# Designing an antibody Fv against a Bacillaceae group-specific protein

The target is a group-specific protein from Bacillaceae, possibly a single domain of it. The site spans helices, loops and a short stretch of strand, mixing hydrophobic side chains with charged ones.

Target sequence: MFDPTAFENMKVVLEGALYDRDLEGEISILDRNDLINLAKLSRHYEITFSNRNGNGVSCTFILKAALENLAAELHPNIKNEALAGAKVLVVFKLEHENNQELHQRINELLIDIWGSERTFTQKISYNPLEDCSTITKEIFLDFNRLVLEDQIDDLLMMLDYIVDSLQKINTL

Starting design: VH: QITLKESGPTLVKPTQTLTLTCTVSGFSLKHDLENWIRQPPGKALEWLGVIDHDGDTEYNAAFMSRLTITKDNSKNQVVLTMNNMDPVDTATYYCARRPPIKIIPNDFYWGQGTLVTVSS VL: DIQMTQSPSSLSASVGDRVTITCKASQDIDDYLAWYQQKPGKAPKLLIYDASNRKTGVPDRFSGSGYGTDFTFTISSLQPEDIATYFCQQLYSTRVTFGQGTKLEIK

A model of the two together, with the target as the first chain:
């Protein structure tokens, strides 16, 4: 009999943990997408949330698996276990005034929470044909590794860092 | 930028108590694990113990009878106390910090180390 | 505690040679293993984390592989500046442990 995929199990555990925090009033879940790219046979799960009463800052937690990752868990071969996992990406989103000092303060704050070896990419967007005083910022935190099913508890520990990040960004 | 600096005596007499202080700057202590590690001259690294953000400790069994690690969050300091020093305890002592989450790239952020010599 | 057994204890090779060092863990540690380079009088320098990922700024000639209990560190083409002691560290447990080290020399 075909067993459930590691990706699905990781998704269910992550989703359950986030809904528990929403029920307890720590966060508010805002959106959820579970996507399959049929052309690439890849999978993308994301869930978006904010701190309860936190205005203007949200986080999207993303799990991604390519065909090779999904195929690895379908093989009975033990050698493929290291490929049977998902990539993790965390995206913070907010709107604020375009201010170089604020860009730097956000970067320093995230380094203080996540450490200096974490890669943070800030992207800003605006419509140049409209008032550009307020920009949209996305901050990408990439962990540069696969996370395997038996590592999901470590993945769940990241939620405290994410909540702390949301709170501290919101107070800037 | 994370920096860790060990400070304390470089020469200790046998039977005396060693006290080393690790001063940490450049990031929060809230979530990180603070480790003490030593390396006798020409020998392998030996993990001594760790303290977490709540002050809970774990020690290497070989040293736990004479080893205490404490933390002063108001000063961003972690203190190693080791009783009844012996010449075999001569080593370079490092403090090192580790994030508690294993799946994030786990750099020990190492101090530069301090050589402690135990002799009469 | 998790015991890390590293081999060889010393190694002599020529510039351009491929060098291989191994670590074996006394229990399954997934991929929570790091490889360090240490030069005399210096703190350890991280080269490889999570068994196979190069730290930013580490030359491509350094690589690592393994999962579970058996891990391999490779220098694909030895350079003169690679003279050092190399060792592994498990990070599966909060009670971290280290390999005994491999002293690498160039002939």
């Amino acid at each position: 009999m075909f067993d459930p995929t590691a990706f699905e199990n990781m998704k269910v555990v992550l989703e359950g943990a986030l809904y528990d925090r929403d029920l307890e009033g720590e966060i508010s879940i805002l959106d959820r997408n579970d996507l399959i790219n049929l052309a690439k046979l890849s999978r993308h799960y994301e869930i978006t949330f904010s701190n309860r009463n936190g205005n203007g800052v949200s986080c999207t937690f993303i799990l991604k698996a390519a065909l090779e990752n999904l195929a690895a868990e379908l093989h009975p071969n033990i050698k493929n276990e290291a490929l049977a996992g998902a990539k993790v990406l965390v995206v913070f989103k907010l709107e604020h005034e375009n201010n170089q000092e604020l860009h730097q303060r956000i970067n320093e704050l995230l380094i203080d929470i996540w450490g200096s070896e974490r890669t943070f990419t800030q992207k800003i967007s605006y419509n140049p044909l409209e008032d550009c005083s307020t920009i949209t910022k996305e901050i990408f935190l990439d962990f540069n590794r696969l996370v395997l099913e038996d590592q999901i508890d470590d993945l769940l520990m990241m939620l405290d860092y994410i909540v702390d990040s949301l709170q501290k960004i919101n107070t800037l | 930028q994370i920096t860790l600096k060990e400070s304390g005596p470089t020469l200790v007499k046998p039977t005396q108590t060693l006290t080393l202080t690790c001063t940490v700057s450049g990031f929060s202590l809230k979530h990180d694990l603070e480790n003490w590690i030593r390396q006798p001259p020409g020998k392998a690294l030996e993990w001594l113990g760790v303290i977490d953000h709540d002050g809970d400790t774990e020690y290497n069994a070989a040293f736990m009878s004479r080893l205490t690690i404490t933390k002063d969050n108001s000063k961003n300091q972690v203190v190693l106390t080791m009783n009844n020093m012996d010449p075999v305890d001569t080593a370079t002592y490092y403090c090192a910090r580790r994030p508690p989450i294993k799946i994030i790239p786990n750099d020990f952020y190492w101090g530069q180390g301090t050589l402690v010599t135990v002799s009469s | 505690d998790i015991q890390m057994t590293q081999s060889p204890s010393s190694l002599s090779a020529s510039v351009g040679d491929r060098v291989t060092i191994t670590c074996k863990a006394s229990q399954d540690i997934d991929d929570y293993l790091a490889w360090y380079q240490q030069k005399p009088g210096k703190a350890p320098k991280l080269l490889i984390y999570d068994a196979s990922n190069r730290k930013t700024g580490v030359p491509d000639r350094f690589s690592g592989s393994g999962y579970g209990t058996d891990f391999t560190f490779t220098i694909s083409s030895l350079q003169p500046e690679d003279i050092a002691t190399y060792f592994c560290q498990q990070l599966y447990s909060t009670r971290v442990t280290f390999g005994q080290g491999t002293k690498l020399e160039i002939k």

Binder residues are marked HC (heavy chain) or LC (light chain) and numbered sequentially along each chain; unmarked residues belong to the target. None of these binders has been made or tested, so all structures and binding effects are predictions.

1. What does HC Ile104Trp, in CDR-H3, do to the starting design? It is predicted to be beneficial. The starting design cannot be placed reliably on the target, whereas the variant rests its tryptophan against Trp114, Arg118, Leu141 and Phe143. The broad indole ring probably fills this largely hydrophobic patch better than isoleucine can. This variant becomes the best design so far.

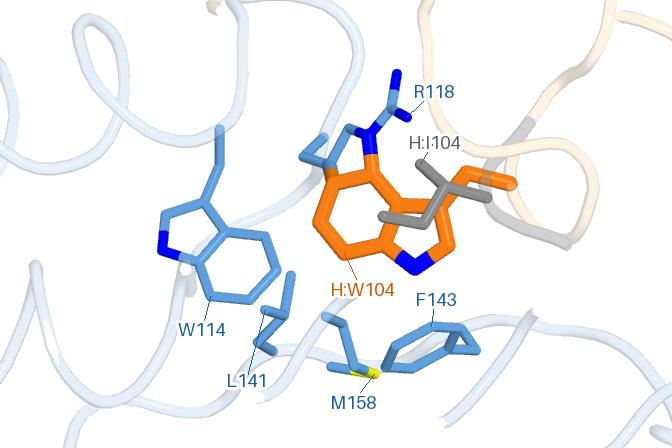
HC Ile104Trp with Trp114, Arg118, Leu141 and Phe143, showing the old side chain in gray, the new one in orange and target residues in blue. These views use one predicted model apiece and draw its polar contacts as dashes; the text goes by what most predictions agree on, which may be fewer bonds.

2. How does the neighboring mutation HC Ile103Gln fare? It is predicted to weaken binding. The isoleucine lies against Phe143, Arg145, Asp154 and Leu155, and with glutamine the binder's placement becomes uncertain. A polar amide is probably a poor partner for the phenylalanine and leucine, and isoleucine stays.

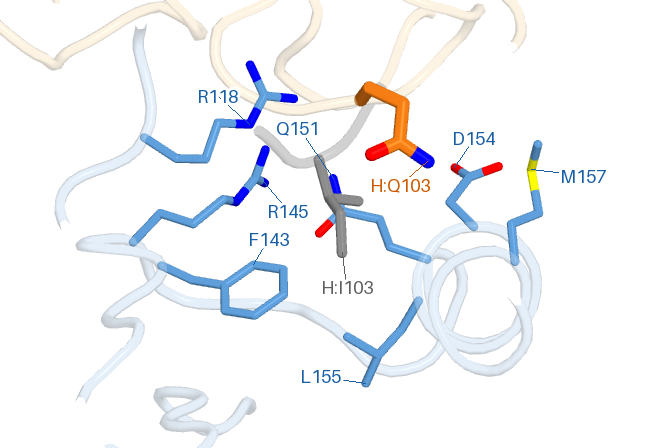
HC Ile103Gln overlaid on the earlier pose, with Phe143, Arg145, Asp154 and Leu155.

3. What happens with an acid at that position, HC Ile103Glu? The modelled interface deteriorates sharply, and the mutation is dropped. Isoleucine's contacts give way to no dependable binding mode. Although Arg145 is a possible charge partner, the carboxylate would likely have to shed water beside Phe143 and Leu155 while approaching the negative Asp154.

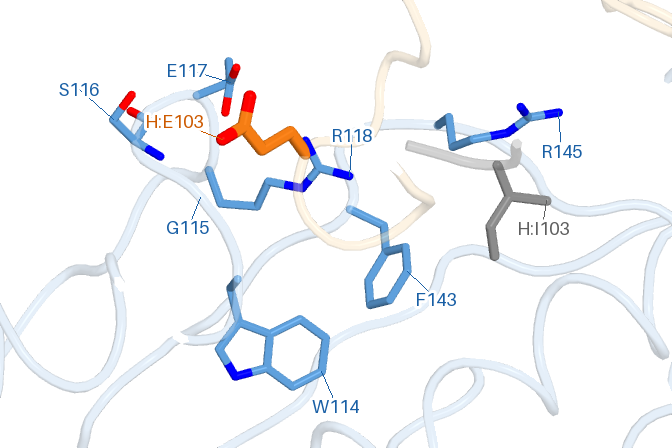
HC Ile103Glu overlaid on the earlier pose, with Glu117, Arg118, Phe143 and Arg145.

4. What follows from LC Asp31Thr/Tyr32Lys, in CDR-L1? The pair is computed to be strongly unfavorable and is not kept. Beforehand, LC Asp31 forms a salt bridge with Arg145 and a hydrogen bond with Gln151, while LC Tyr32 leans on Gln151 and hydrogen-bonds to Asp154. The variant has no clear placement. Removing an acid and adding a base near Arg145 may turn attraction into repulsion, but the two effects cannot be separated.

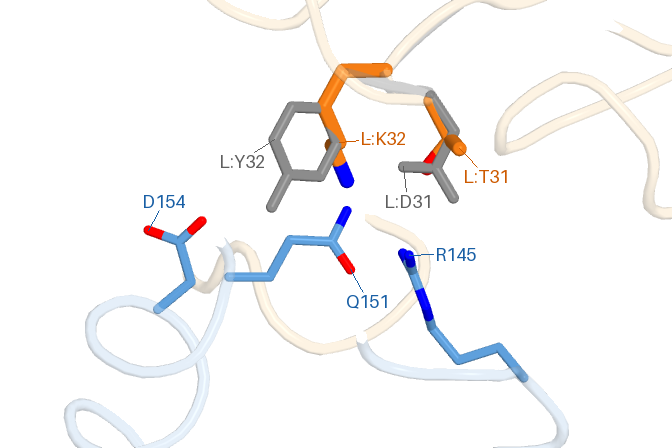
LC Asp31Thr/Tyr32Lys overlaid on the earlier pose, with Arg145, Gln151 and Asp154.

5. Back in CDR-H3, what is the effect of HC Ile103Asp? It is predicted to be highly deleterious. Where isoleucine meets Phe143 and Leu155, aspartate leaves the model without a settled complex, so isoleucine is retained. Together, the three substitutions suggest that this position needs a nonpolar side chain and that negative charge costs more than polarity alone.

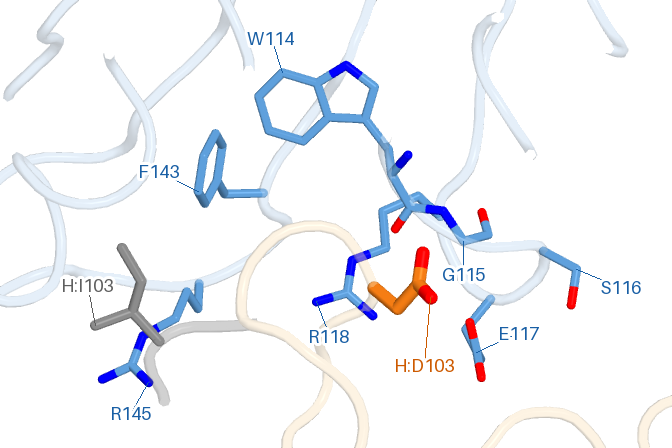
HC Ile103Asp overlaid on the earlier pose, with Glu117, Arg118, Phe143 and Arg145.

6. How does HC Pro105Ser/LC Asp30Tyr, spanning CDR-H3 and CDR-L1, compare with the best design so far? The modelled interface improves greatly, and both mutations are carried forward. HC Pro105 rests on Arg118, whereas the serine hydrogen-bonds to Glu117. LC Asp30 sits near the like-charged Asp150, whereas the tyrosine lies against Ala82 and Leu148. The binder also shifts: the HC Lys102 backbone bonds to Arg145, HC Trp104 reaches Phe120, and HC Ile103 trades its packing against Arg145 for Val147. The hydrogen bonds from LC Asp31 to Gln151 and LC Tyr32 to Asp154 are lost. Relieved repulsion and new contacts plausibly outweigh these losses, though neither mutation can be credited alone.

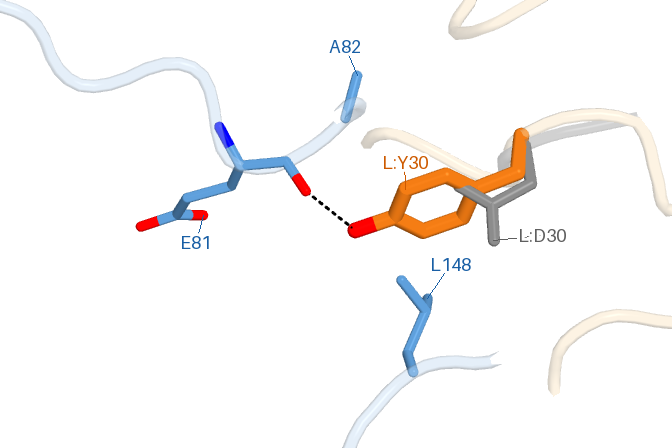
LC Asp30Tyr with Glu81, Ala82 and Leu148, the earlier binder overlaid on the variant's pose.

7. What comes of lengthening a CDR-H3 amide through HC Asn106Gln? The change is computed to be unfavorable and is set aside. Both residues make a backbone hydrogen bond with Glu117, so the differences lie elsewhere. HC Phe27, HC Leu29 and HC Ile103 gain packing against Asp112, Ile113 and Arg145, respectively. However, HC Ile101 loses Met157, and HC Lys102 and HC Ile103 lose their backbone bonds to Arg145. These central contacts may matter more than those gained.

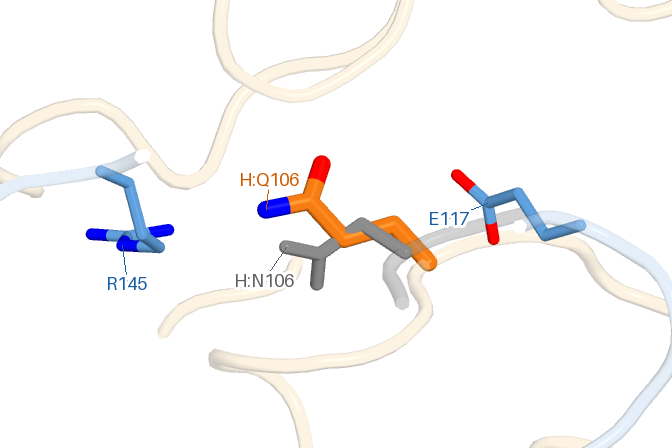
HC Asn106Gln with Glu117 and Arg145.

8. What does HC Pro100Ala, earlier in the same loop, do? It is predicted to strengthen binding and joins the best design so far. Proline and alanine both merely graze Asp154, Met157 and Tyr161, so the contacts do not explain the gain. Removing proline's backbone constraint might let the loop settle more comfortably.

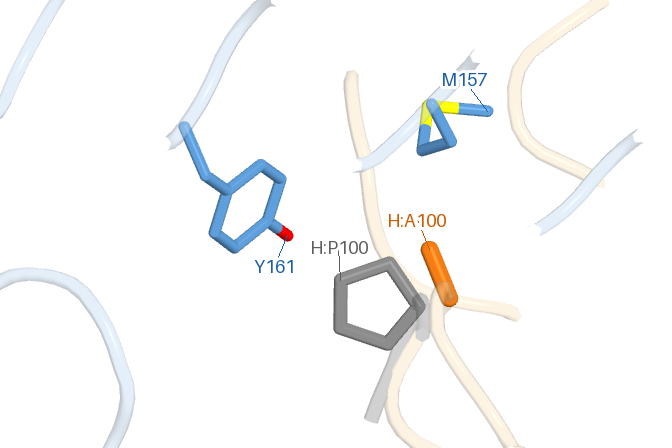
HC Pro100Ala with Met157 and Tyr161.

9. How does HC His31Tyr/His53Asn, in CDR-H1 and CDR-H2, turn out? This variant is predicted to be deleterious, and both histidines stay. HC His31 only brushes Tyr161, while the tyrosine lies against Tyr161 and Asp164 and forms hydrogen bonds with both. HC Lys102 also gains contact with Asp154. Yet HC His53 rests on Met157, and the asparagine finds no lasting partner. That loss may outweigh the gains, although the pair does not isolate it.

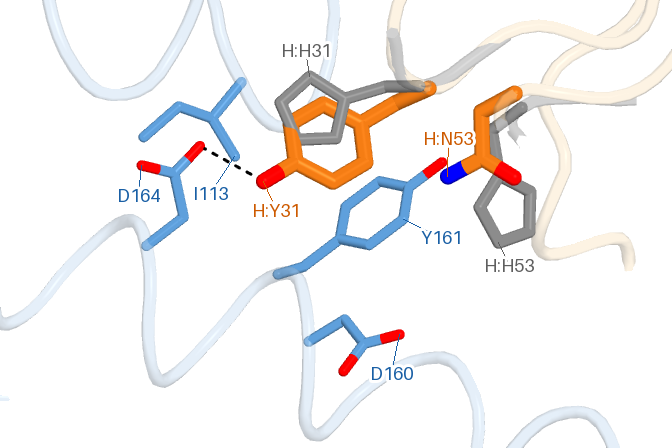
HC His31Tyr/His53Asn with Asp160, Tyr161 and Asp164, the earlier binder overlaid on the variant's pose.

10. What about LC Asn53Thr, in CDR-L2? Binding is predicted to weaken, so asparagine remains. Neither residue touches the target consistently, and the one change elsewhere is that HC Ala100 gains contact with Met157. The contacts leave this result unexplained.

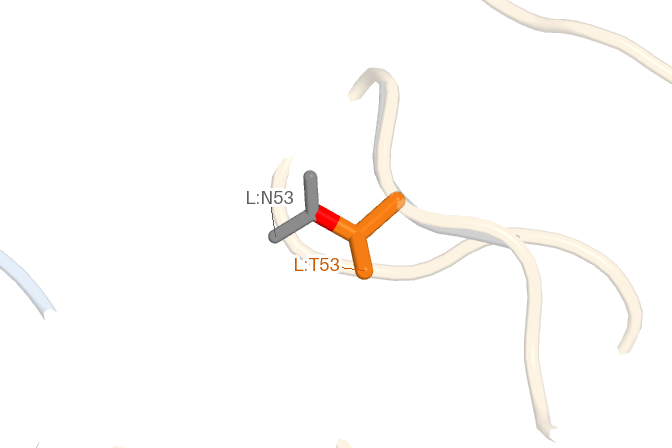
LC Asn53Thr, the earlier binder overlaid on the variant's pose, with no target residue near enough to draw.

11. What is the result of HC Ile101Arg, in CDR-H3? It is computed to be highly unfavorable and is discarded. The isoleucine nestles against Met157, Met158 and Tyr161, and with arginine the binder has no reliable orientation. This hydrophobic helix face probably accommodates a compact nonpolar group much more readily than a long, charged one.

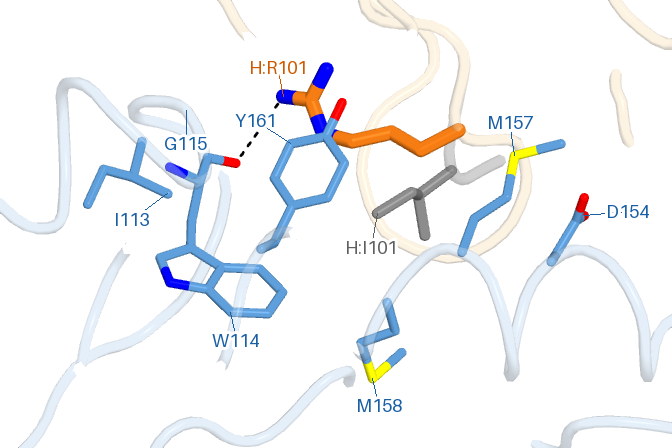
HC Ile101Arg with Asp154, Met157, Met158 and Tyr161.

12. How does the combination HC His31Tyr/Asn106Gln behave? The modelled interface deteriorates, and neither mutation is adopted. In place of histidine's faint contact with Tyr161, the tyrosine meets Met157 and Asp160, hydrogen-bonding to the latter. HC Asn106 now only skims Glu117 and Arg145, while glutamine makes a backbone bond with Glu117. These added contacts do not account for the decline, though the glutamine alone is also unfavorable in variant 7.

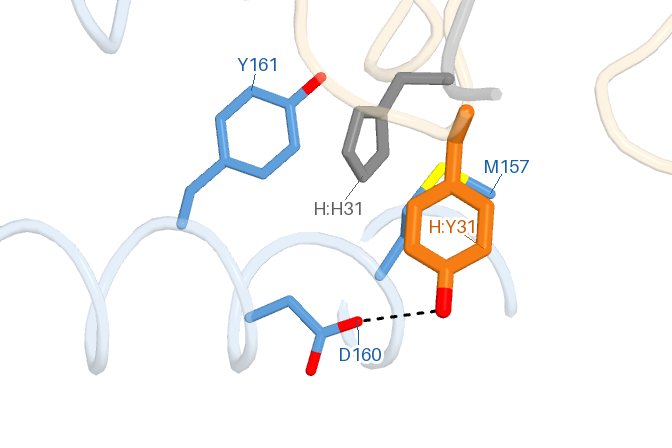
HC His31Tyr with Met157, Asp160 and Tyr161.

13. What happens when CDR-H3 carries HC Trp104Met? The mutation is predicted to weaken binding. Tryptophan contacts Trp114, Arg118, Phe120, Leu141 and Phe143, hydrogen-bonds to the Trp114 backbone and uses its own backbone to bond with Arg118. Methionine keeps only the packing against Arg118 and Phe143. The binder moves, bringing HC Ala100 onto Met157 and Tyr161 and HC Ile101 onto Asp154, while HC Ile103 leaves Phe143 and Val147 and HC Lys102 loses its bond to Arg145. Since isoleucine also trails tryptophan, the indole's breadth and hydrogen-bond donor seem to matter beyond hydrophobicity. Tryptophan is kept.

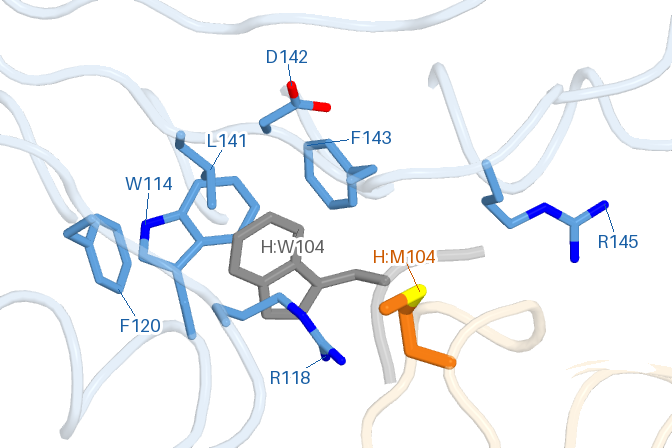
HC Trp104Met with Trp114, Arg118, Phe120, Leu141 and Phe143.

14. How does LC Tyr32Arg, in CDR-L1, affect the design? It is predicted to be deleterious, and tyrosine stays. The tyrosine lies along Arg145 and hydrogen-bonds to Gln151, whereas arginine puts a second positive charge beside Arg145. The binder shifts, with the same CDR-H3 gains and losses as in variant 13. Repulsion is a likely cause, consistent with the lysine-containing pair in variant 4.

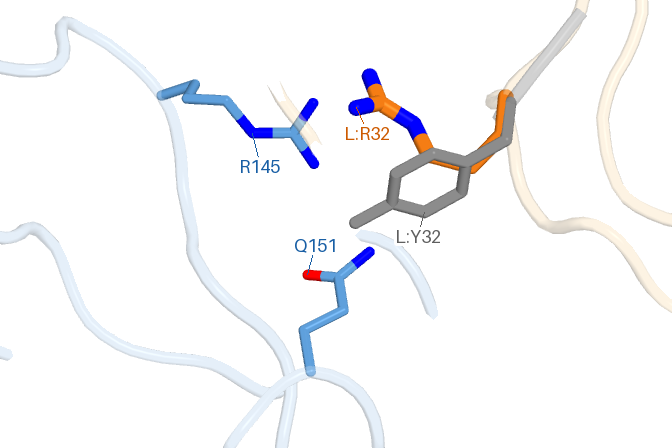
LC Tyr32Arg with Arg145 and Gln151, the earlier binder overlaid on the variant's pose.

The best design overall is variant 8, which carries HC Pro100Ala/Ile104Trp/Pro105Ser and LC Asp30Tyr. It is computed to be far more favorable than the start, and its interface is modelled with moderate confidence.

Final design: VH: QITLKESGPTLVKPTQTLTLTCTVSGFSLKHDLENWIRQPPGKALEWLGVIDHDGDTEYNAAFMSRLTITKDNSKNQVVLTMNNMDPVDTATYYCARRPAIKIWSNDFYWGQGTLVTVSS VL: DIQMTQSPSSLSASVGDRVTITCKASQDIYDYLAWYQQKPGKAPKLLIYDASNRKTGVPDRFSGSGYGTDFTFTISSLQPEDIATYFCQQLYSTRVTFGQGTKLEIK

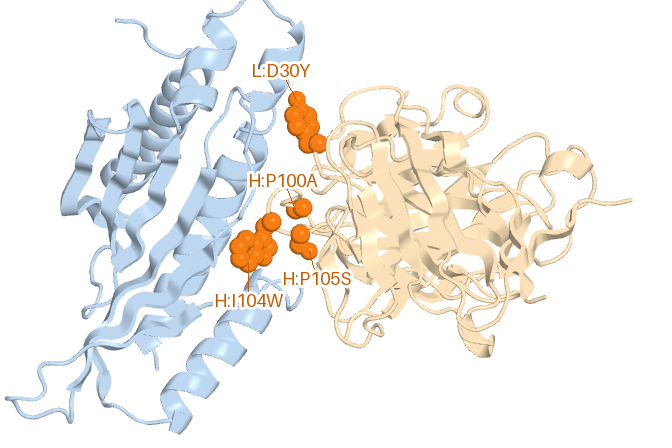
The final complex, with the target in pale blue, the binder in pale orange and side chains that differ from the start as orange spheres.

Against this target, the predictions favor a hydrophobic CDR-H3 core: tryptophan at HC 104 for the patch around Trp114 and Phe143, and nonpolar side chains such as isoleucine at HC 103 for Phe143 and Val147 and at HC 101 for Met157, Met158 and Tyr161. Backbone hydrogen bonds to Arg145 and Asp154 brace this loop, alanine is preferred to proline at HC 100, and HC His53 adds contact with Met157.

Around that core, they favor complementary polar groups. LC Asp31 and LC Asp50 pair with Arg145, LC Asp50 also pairs with Arg118, and LC Tyr32 and LC Tyr92 hydrogen-bond to Gln151 and Asp150, respectively. HC Ser105 beside Glu117 and LC Tyr30 against Ala82 and Leu148 are favored as a pair. The predictions argue against polar or acidic residues at HC 103, arginine at HC 101, smaller side chains at HC 104, positive charge beside Arg145, and extra edge contacts that come at the expense of the core.